Designing an antibody against a RelE/ParE family toxin

The target was a bacterial RelE/ParE family toxin from a type II toxin-antitoxin system: MSGEQARYFPAAGLELEEAFEWYLERSLKAAEEFLLEIDRALAVIAAAPRIWPQFEAGTRRFVLRQFPYSIIFREADSAIEVVAVAHHKRRPRYWYHRLKS

The starting binder was an antibody Fv, with each chain numbered sequentially: VH: EVQLLESGGGLVQPGGSLRLSCAASGFIIGYSRMSWVRQAPGKGLEWVSSISAVLGTIYYADSVKGRFTISRDNSKNTLYLQMNSLRAEDTAVYYCARISRTKGGENSDSVVWGQGTTVTVSS VL: QAVLTQPASLSASPGASASLTCTLRSGINVGGYQIYWYQQKPGSPPQYLLRYYSDSNKQQGSGVPSRFSGSKDASANAGILLISGLQSEDEADYYCMIILNKLLVFGGGTKLTVL

Predicted complex (target, then binder):
């Protein structure tokens, strides 16, 4: 159910696709578990988006439990916008430019 | 072992419709970015449409927006291109392709092409 | 203005090298893009040759001889397909492609003739 409850910034959708493809080429089970964890995270976020600590530039961060990724998100128009699906080894704030629209 | 097989091409009058199919084997179609690319007789390659892995985000070339619809059926492992309001300039061989940006495992080419199916729009 | 520009034709002798260029439009920096290369022989579908982003991020297509290689020329803002040790079967059309803002963009193609 990933992505059906939230709107992805275009670059965030690409990050999800690239991460999924990386896991898929190594293990189908890992790839499917990654999607399941994304789905669970988005459901938890949607149920109570404001309980998550404010992060940077008006966003909040959900850290995945089993994968080295975080969901960077914000609430807009009563929906969740996914700003980034950020690998923990990426430079901090590399996604900031996405917010300038 | 990864294979793409297009079908559904044919002769159609201007204003008509056709639905192209691309049967995929050796991979799960919903797990890949899939594209349609066409080539008019004697011309180069032209991108038509794509659908993303998992999220199913859809993109169209300006020349086909509003007339063509890309879709996939994961239960049949098949990609589709519904072509409506066909024009003479839509005459081409239509290829489906699987295109990836990431270097995955060594046994998976970043791009795989089908054999193509021919669409001719002529009165 | 075309996003990708390729020379329409190029000729080279058997055994020589051919350097096929794929020049990006001013304002689009080659350093930020994977450059995909395809070979097409008459009557056949395109065949994937390779992609190149950098020396640490590239892929040779299955069964593609090592005499085919990719690179970039930053000063020319171009992707390069180098074919060394040219053979008669290398005579074909060659296309480059990038993914620009999620859209696929093809070059116009280069017809390589091996004399």
């Amino acid at each position: 159910m990933s992505g059906e409850q939230a709107r992805y910034f275009p670059a965030a959708g690409l990050e999800l696709e690239e991460a999924f493809e990386w896991y898929l080429e190594r293990s189908l089970k890992a790839a499917e578990e990654f999607l399941l964890e994304i789905d669970r995270a988005l459901a938890v976020i949607a149920a109570a988006p404001r309980i998550w600590p404010q992060f940077e530039a008006g966003t909040r961060r959900f850290v995945l439990r089993q994968f080295p990724y975080s969901i960077i998100f914000r609430e807009a128009d009563s929906a969740i916008e996914v700003v980034a699906v950020a690998h923990h080894k990426r430079r901090p704030r590399y996604w900031y430019h996405r917010l300038k629209s | 072992e990864v294979q793409l097989l297009e079908s559904g091409g044919g002769l159609v009058q201007p204003g008509g419709s056709l639905r192209l199919s691309c049967a995929a084997s050796g991979f799960i179609i919903g797990y890949s970015r899939m594209s349609w690319v066409r080539q008019a007789p004697g011309k180069g390659l032209e991108w038509v449409s794509s659908i993303s892995a998992v999220l199913g985000t859809i993109y169209y070339a300006d020349s086909v927006k509003g007339r063509f619809t890309i879709s996939r059926d994961n239960s049949k492992n098949t990609l589709y291109l519904q072509m409506n309001s066909l024009r003479a300039e839509d005459t081409a061989v239509y290829y489906c392709a699987r295109i990836s940006r990431t270097k995955g495992g060594e046994n998976s080419d970043s791009v795989v092409w089908g054999q193509g199916t021919t669409v001719t729009v002529s009165s | 203005q075309a996003v990708l520009t390729q020379p329409a034709s190029l000729s080279a002798s058997p055994g020589a090298s051919a350097s096929l260029t794929c020049t990006l439009r001013s304002g689009i920096n080659v350093g930020g893009y994977q450059i995909y290369w395809y070979q097409q022989k008459p009557g056949s579908p395109p065949q994937y040759l390779l992609r190149y982003y950098s020396d640490s991020n590239k892929q040779q297509g299955s069964g593609v001889p090592s005499r085919f290689s990719g690179s970039k020329d930053a000063s020319a803002n171009a992707g390069i397909l180098l074919i060394s040790g040219l053979q008669s079967e290398d005579e074909a059309d060659y296309y480059c492609m990038i993914i620009l803002n999620k859209l696929l963009v093809f070059g116009g193609g280069t017809k390589l003739t091996v004399l």

The site was mostly helical. It combined the target's hydrophobic Tyr8, Leu14, Leu16, Phe20, Leu24, Leu28 and Leu35 with its acidic Glu17, Glu18, Glu21, Glu25 and Glu32. The starting antibody met it through heavy-chain Tyr31 in CDR-H1, heavy-chain Ala53, Val54 and Leu55 in CDR-H2, and light-chain Lys102 in CDR-L3.

All structures and binding outcomes here were predicted by computer, not measured. Each mutant was made from the current lead, the best design so far, and compared with it.

1. Heavy-chain Gly104→Glu was flagged as making little difference to predicted affinity. This CDR-H3 glycine grazed target Glu25, and the glutamate only brushed target Glu25 and Arg26. No salt bridge formed despite the nearby arginine, and the edit was not kept.

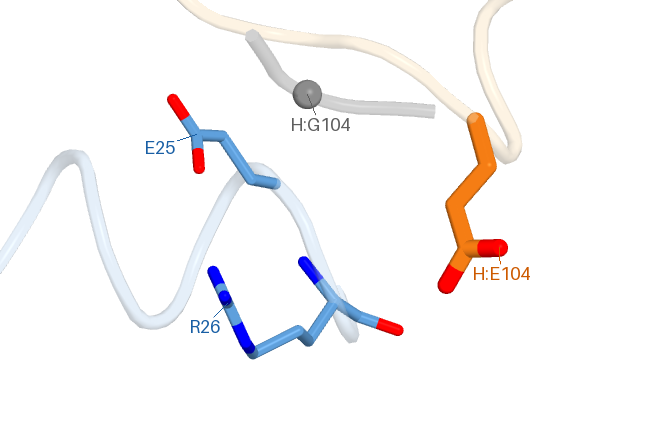
Heavy-chain Gly104→Glu with target Glu25 and Arg26, the old binder overlaid on the new pose (old side chain gray, new orange, target residues blue). Each close-up shows one of several predicted models, with close polar atoms joined by dashes; some don't hold up in repeat predictions, and the text doesn't count them.

2. The heavy-chain Arg101→Tyr mutant was expected to bind less tightly than the current lead. The arginine, in CDR-H3, had only glancing contact with target Leu14 and Glu21, yet with tyrosine the antibody could not be placed reliably. Positive charge may have mattered beside so acidic a surface.

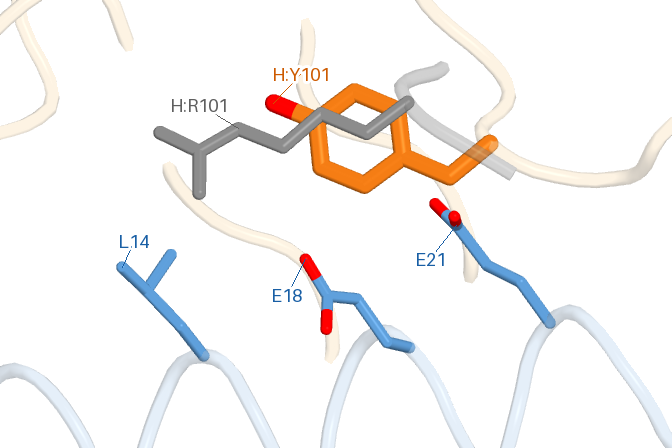
Heavy-chain Arg101→Tyr overlaid on the earlier pose, with target Leu14, Glu18 and Glu21.

3. Heavy-chain Leu55→Met came out equivalent to the current lead in predicted binding. Methionine preserved leucine's packing against target Tyr8, Gly13 and Leu16 and also reached Glu17. Either hydrophobic side chain seemed to suit this patch, and leucine stayed.

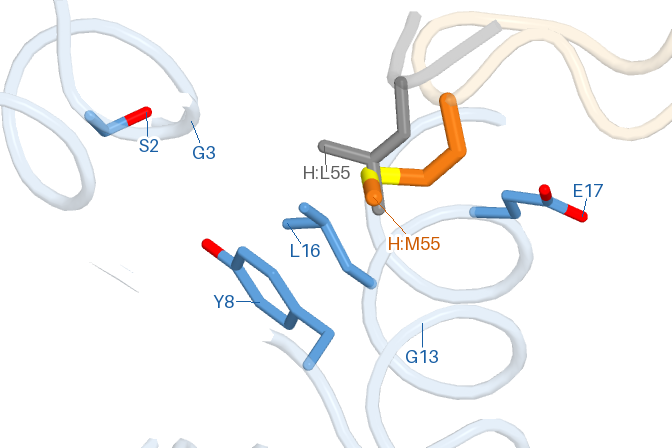
Heavy-chain Leu55→Met with target Tyr8, Gly13, Leu16 and Glu17.

4. Heavy-chain Val54→Ile made the antibody a better predicted binder. Both residues rested against target Phe20 and Leu35, so the partners were unchanged. Isoleucine keeps valine's branched shape and adds a carbon, which may have filled this hydrophobic spot more snugly. The mutant became the current lead.

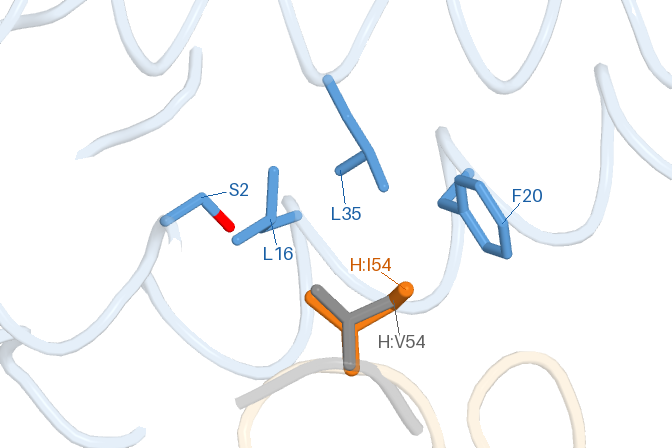
Heavy-chain Val54→Ile with target Leu16, Phe20 and Leu35.

5. In the heavy-chain Ile58→Thr mutant, modelled recognition of the target was about equal to the current lead's. Neither residue at this CDR-H2 position held a lasting contact. A salt bridge appeared between heavy-chain Arg101 and target Glu21 without evident benefit, and isoleucine stayed.

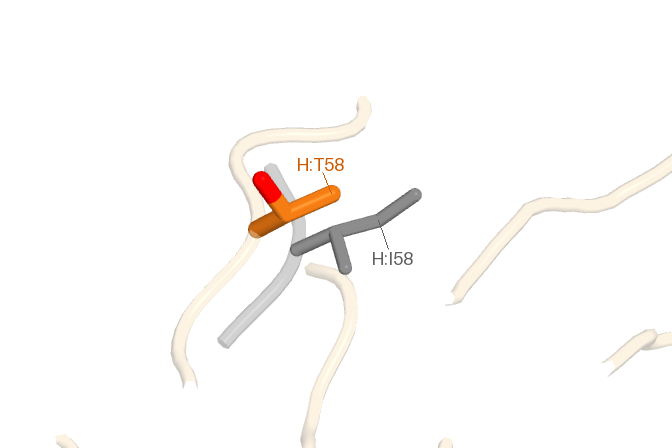
Heavy-chain Ile58→Thr, with no target residue close enough to draw.

6. Heavy-chain Ala53→Ser registered as a predicted affinity gain. Alanine had only skimmed target Glu17, whereas serine lay against target Glu21 and hydrogen-bonded to it. Heavy-chain Leu55 also gained packing and a backbone hydrogen bond with target Glu17. A small hydroxyl group suits a carboxylate partner and may have settled the whole loop. The edit was carried forward.

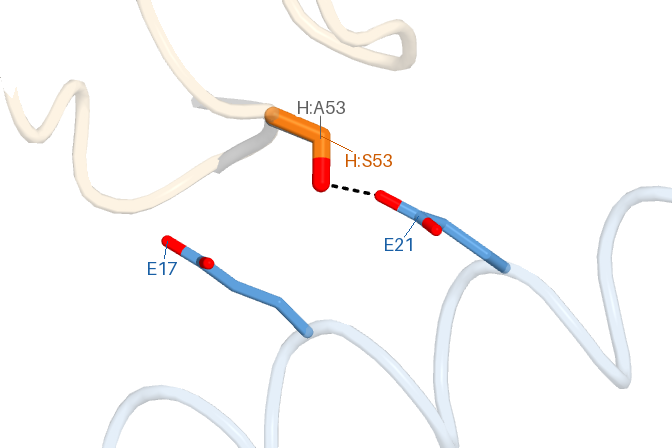
Heavy-chain Ala53→Ser with target Glu17 and Glu21.

7. The light-chain Lys102→Arg mutant was expected to bind about as well as the current lead. Both residues leaned on target Leu14, and both offer a hydrocarbon stem with a positive tip, which probably made them interchangeable. Lysine was retained.

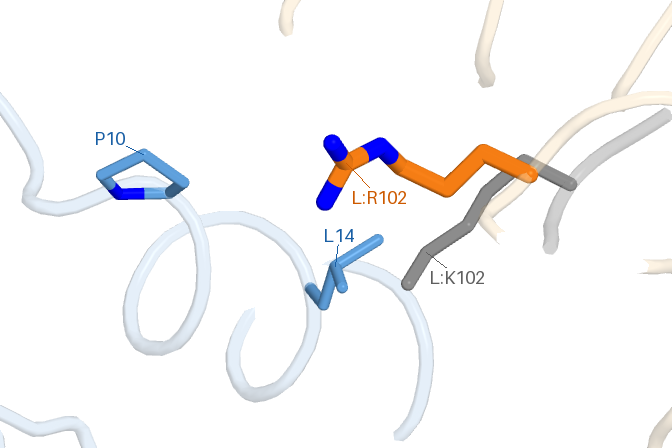
Light-chain Lys102→Arg with target Pro10 and Leu14.

8. Heavy-chain Tyr31→Leu came out far worse than the current lead in computed binding. Tyrosine had lain across target Phe20, Leu24, Leu28 and Glu32, hydrogen-bonding to the last. Leucine kept only Phe20, presumably for lack of reach and a hydroxyl. A new salt bridge from light-chain Lys102 to target Glu18 did not compensate.

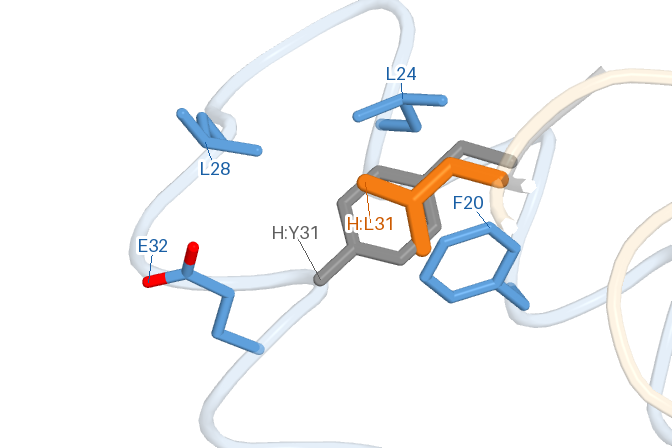
Heavy-chain Tyr31→Leu with target Phe20, Leu24, Leu28 and Glu32.

9. Heavy-chain Gly56→Lys made predicted binding far worse. Both residues at this CDR-H2 position just grazed target Glu17, and heavy-chain Ile54 even gained packing against target Leu16 and Glu17, so the contacts did not explain the loss. Possibly the loop could not comfortably hold a long, charged side chain.

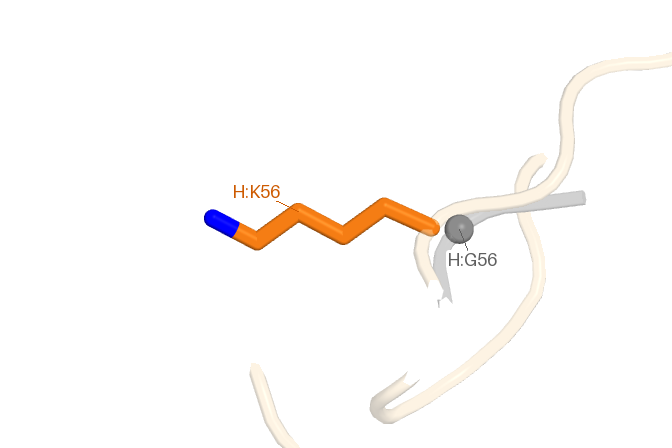
Heavy-chain Gly56→Lys, with no target residue near enough to show.

10. In the heavy-chain Tyr31→Ile mutant, modelled recognition was far poorer than in the current lead. Isoleucine scarcely reached target Phe20 and lost Leu24, Leu28 and Glu32 altogether, although heavy-chain Ile54 picked up target Glu17. Hydrophobicity alone apparently could not replace the tyrosine.

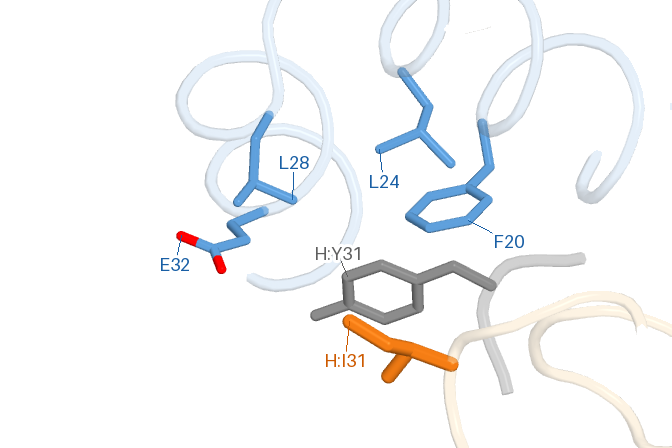
Heavy-chain Tyr31→Ile with target Phe20, Leu24, Leu28 and Glu32.

11. Heavy-chain Leu55→Asp was flagged for a large predicted loss of affinity. Leucine had nestled against target Tyr8, Gly13, Leu16 and Glu17, while the mutant had no dependable binding position. Aspartate would put a negative charge on a greasy patch and next to a glutamate, and both were probably costly.

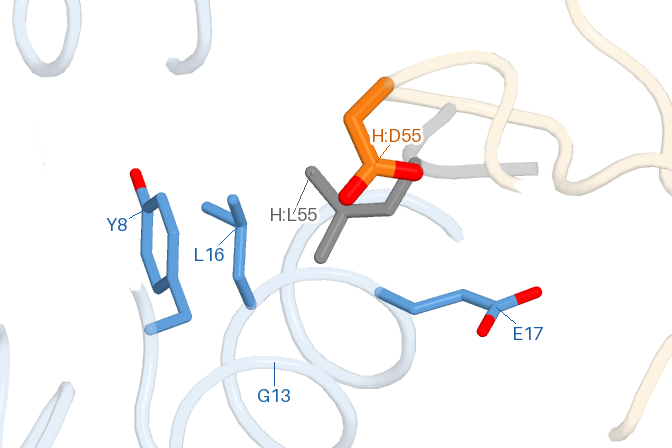
Heavy-chain Leu55→Asp with target Tyr8, Gly13, Leu16 and Glu17.

12. The heavy-chain Gly56→Ala mutant was expected to bind about as tightly as the current lead. Alanine brushed target Glu17 as glycine had, and heavy-chain Arg101 gained a salt bridge to target Glu18. A methyl group seemed acceptable where lysine was not, but glycine stayed.

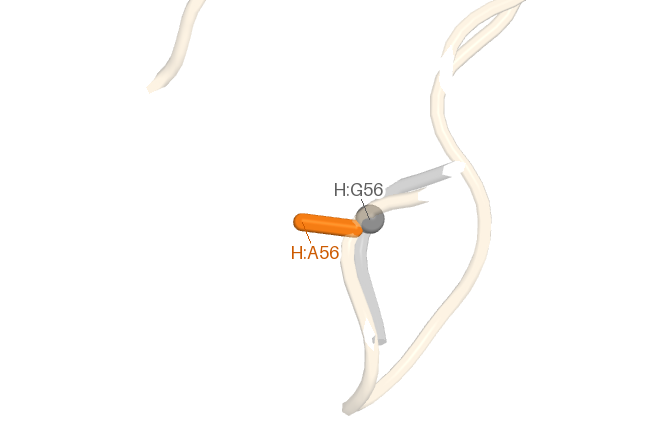
Heavy-chain Gly56→Ala, with no target residue close enough to draw.

13. Heavy-chain Tyr31→Gly fell far below the current lead in predicted binding. The edit removed the side chain that had spanned target Phe20, Leu24, Leu28 and Glu32, and the complex could no longer be modelled with confidence. Together with the leucine and isoleucine results, this suggested that the tyrosine was an anchor.

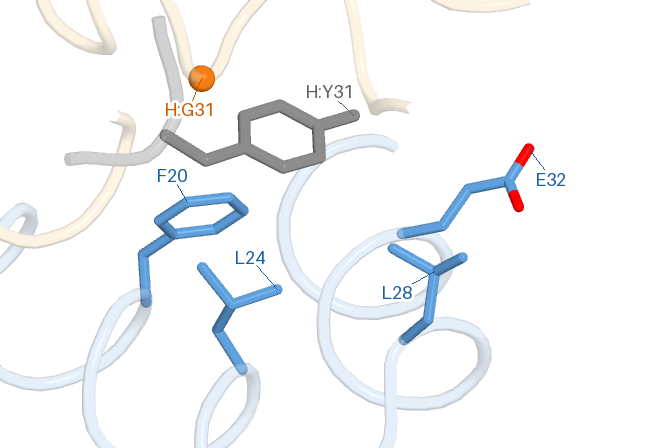
Heavy-chain Tyr31→Gly with target Phe20, Leu24, Leu28 and Glu32.

14. Heavy-chain Ser52→Tyr made the antibody a worse predicted binder. This CDR-H2 serine had hydrogen-bonded to target Glu17, while tyrosine merely skimmed Glu17 and Glu21, perhaps because its ring carried the hydroxyl too far out. Heavy-chain Arg33 gained a salt bridge to target Glu21, and heavy-chain Gly56 a backbone hydrogen bond to target Glu17, without offsetting the loss.

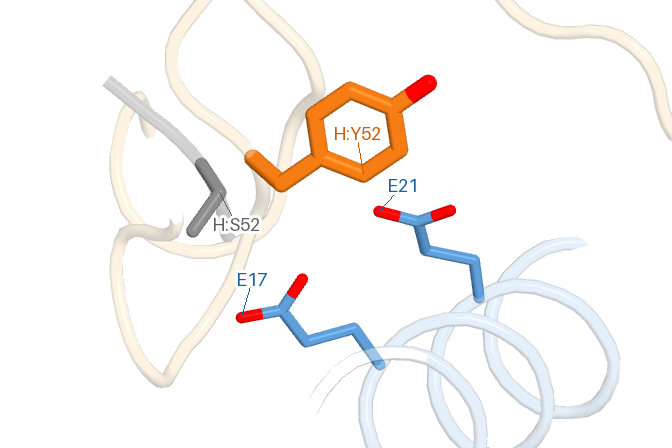
Heavy-chain Ser52→Tyr with target Glu17 and Glu21.

15. In the heavy-chain Thr102→His mutant, computed recognition roughly matched the current lead's. The CDR-H3 threonine had packed against and hydrogen-bonded to target Glu25. Histidine held Glu25 through packing and a backbone hydrogen bond and added hydrogen bonds to target Glu18 and Glu21, while heavy-chain Arg101 formed a salt bridge with Glu18. The cost of stripping water from these polar groups may have cancelled the benefit. Threonine stayed.

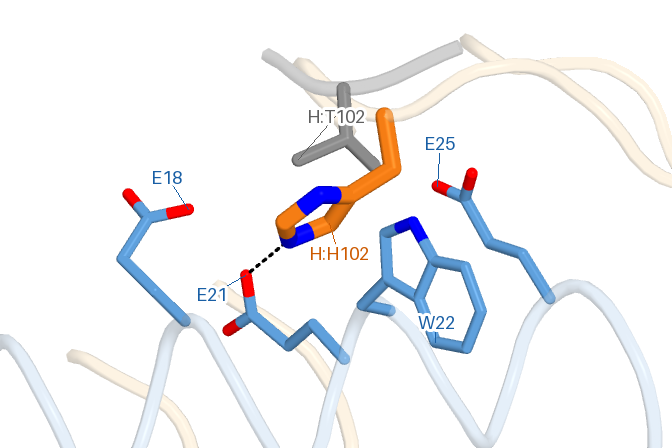
Heavy-chain Thr102→His with target Glu18, Glu21, Trp22 and Glu25.

16. Heavy-chain Gly56→Tyr registered as a predicted affinity loss. Glycine's faint contact with target Glu17 disappeared, while heavy-chain Ile28, Ile54 and Arg101 gained contacts with target Leu28, Leu16 and Glu18, respectively. These changes did not account for the result, but the lysine, alanine and tyrosine mutants together suggested a preference for small residues here.

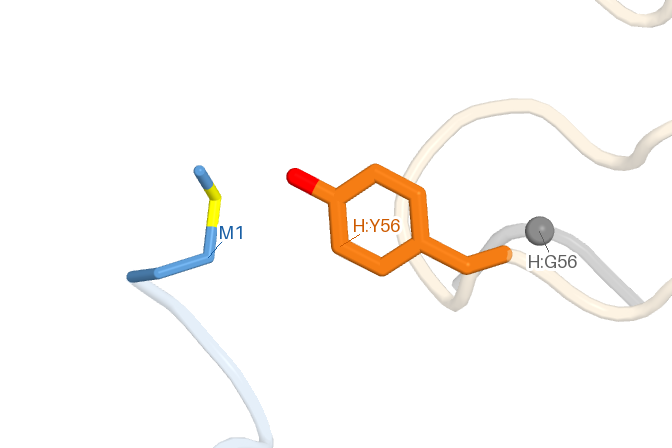
Heavy-chain Gly56→Tyr with target Met1.

17. The heavy-chain Asp109→Tyr mutant was expected to bind more tightly than the current lead. The CDR-H3 aspartate had no stable contact, whereas tyrosine hydrogen-bonded to target Glu18. Salt bridges also formed from heavy-chain Arg33 to target Glu21 and from light-chain Lys102 to target Glu18, and heavy-chain Lys103 settled against target Glu25. Both the new bond and the removal of a negative charge may have helped. This became the current lead.

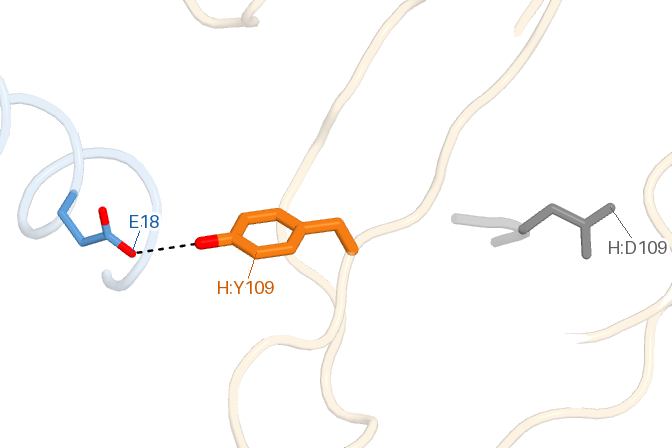
Heavy-chain Asp109→Tyr with target Glu18, the old binder overlaid on the new pose.

18. Heavy-chain Ile29→Val left predicted binding about the same. Neither residue at this CDR-H1 position engaged the target consistently, so trimming a carbon probably changed little at the interface. The edit was not kept.

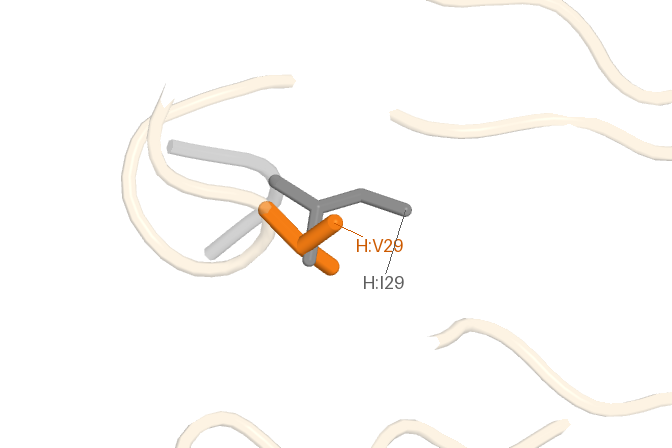
Heavy-chain Ile29→Val, with no target residue near enough to show.

The best design overall combined heavy-chain Ala53→Ser, Val54→Ile and Asp109→Tyr. It was predicted to bind far better than the start, with a confidently modelled interface.

Its sequence was: VH: EVQLLESGGGLVQPGGSLRLSCAASGFIIGYSRMSWVRQAPGKGLEWVSSISSILGTIYYADSVKGRFTISRDNSKNTLYLQMNSLRAEDTAVYYCARISRTKGGENSYSVVWGQGTTVTVSS VL: QAVLTQPASLSASPGASASLTCTLRSGINVGGYQIYWYQQKPGSPPQYLLRYYSDSNKQQGSGVPSRFSGSKDASANAGILLISGLQSEDEADYYCMIILNKLLVFGGGTKLTVL

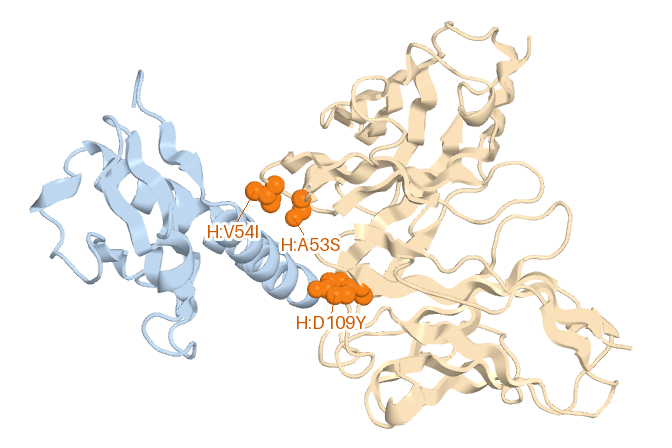
The whole final complex, with the target pale blue, the binder pale orange and side chains that differ from the start as orange spheres.

For this target's hydrophobic surface, the predictions favored closely matched side chains. Heavy-chain position 31 preferred tyrosine, which covered target Phe20, Leu24 and Leu28 while hydrogen-bonding to Glu32. Heavy-chain position 54 preferred isoleucine to valine against target Phe20 and Leu35, and heavy-chain position 55 accepted leucine or methionine against target Tyr8, Gly13 and Leu16.

For the glutamates, they favored hydrogen-bond donors and positive charges. Heavy-chain Ser52, Ser53 and Tyr109 bonded to target Glu17, Glu21 and Glu18, respectively. Heavy-chain Arg33 paired with target Glu21, heavy-chain Arg101 and light-chain Lys102 paired with target Glu18, and heavy-chain Lys103 lay against target Glu25.

On the heavy chain, the predictions argued against smaller, nonaromatic residues at 31, aspartate at 55, bulky side chains at 52 or 56, and trading Arg101 for tyrosine. Extra polar contacts alone did not guarantee better predicted binding, and even a residue that hardly touched the target could be costly to replace.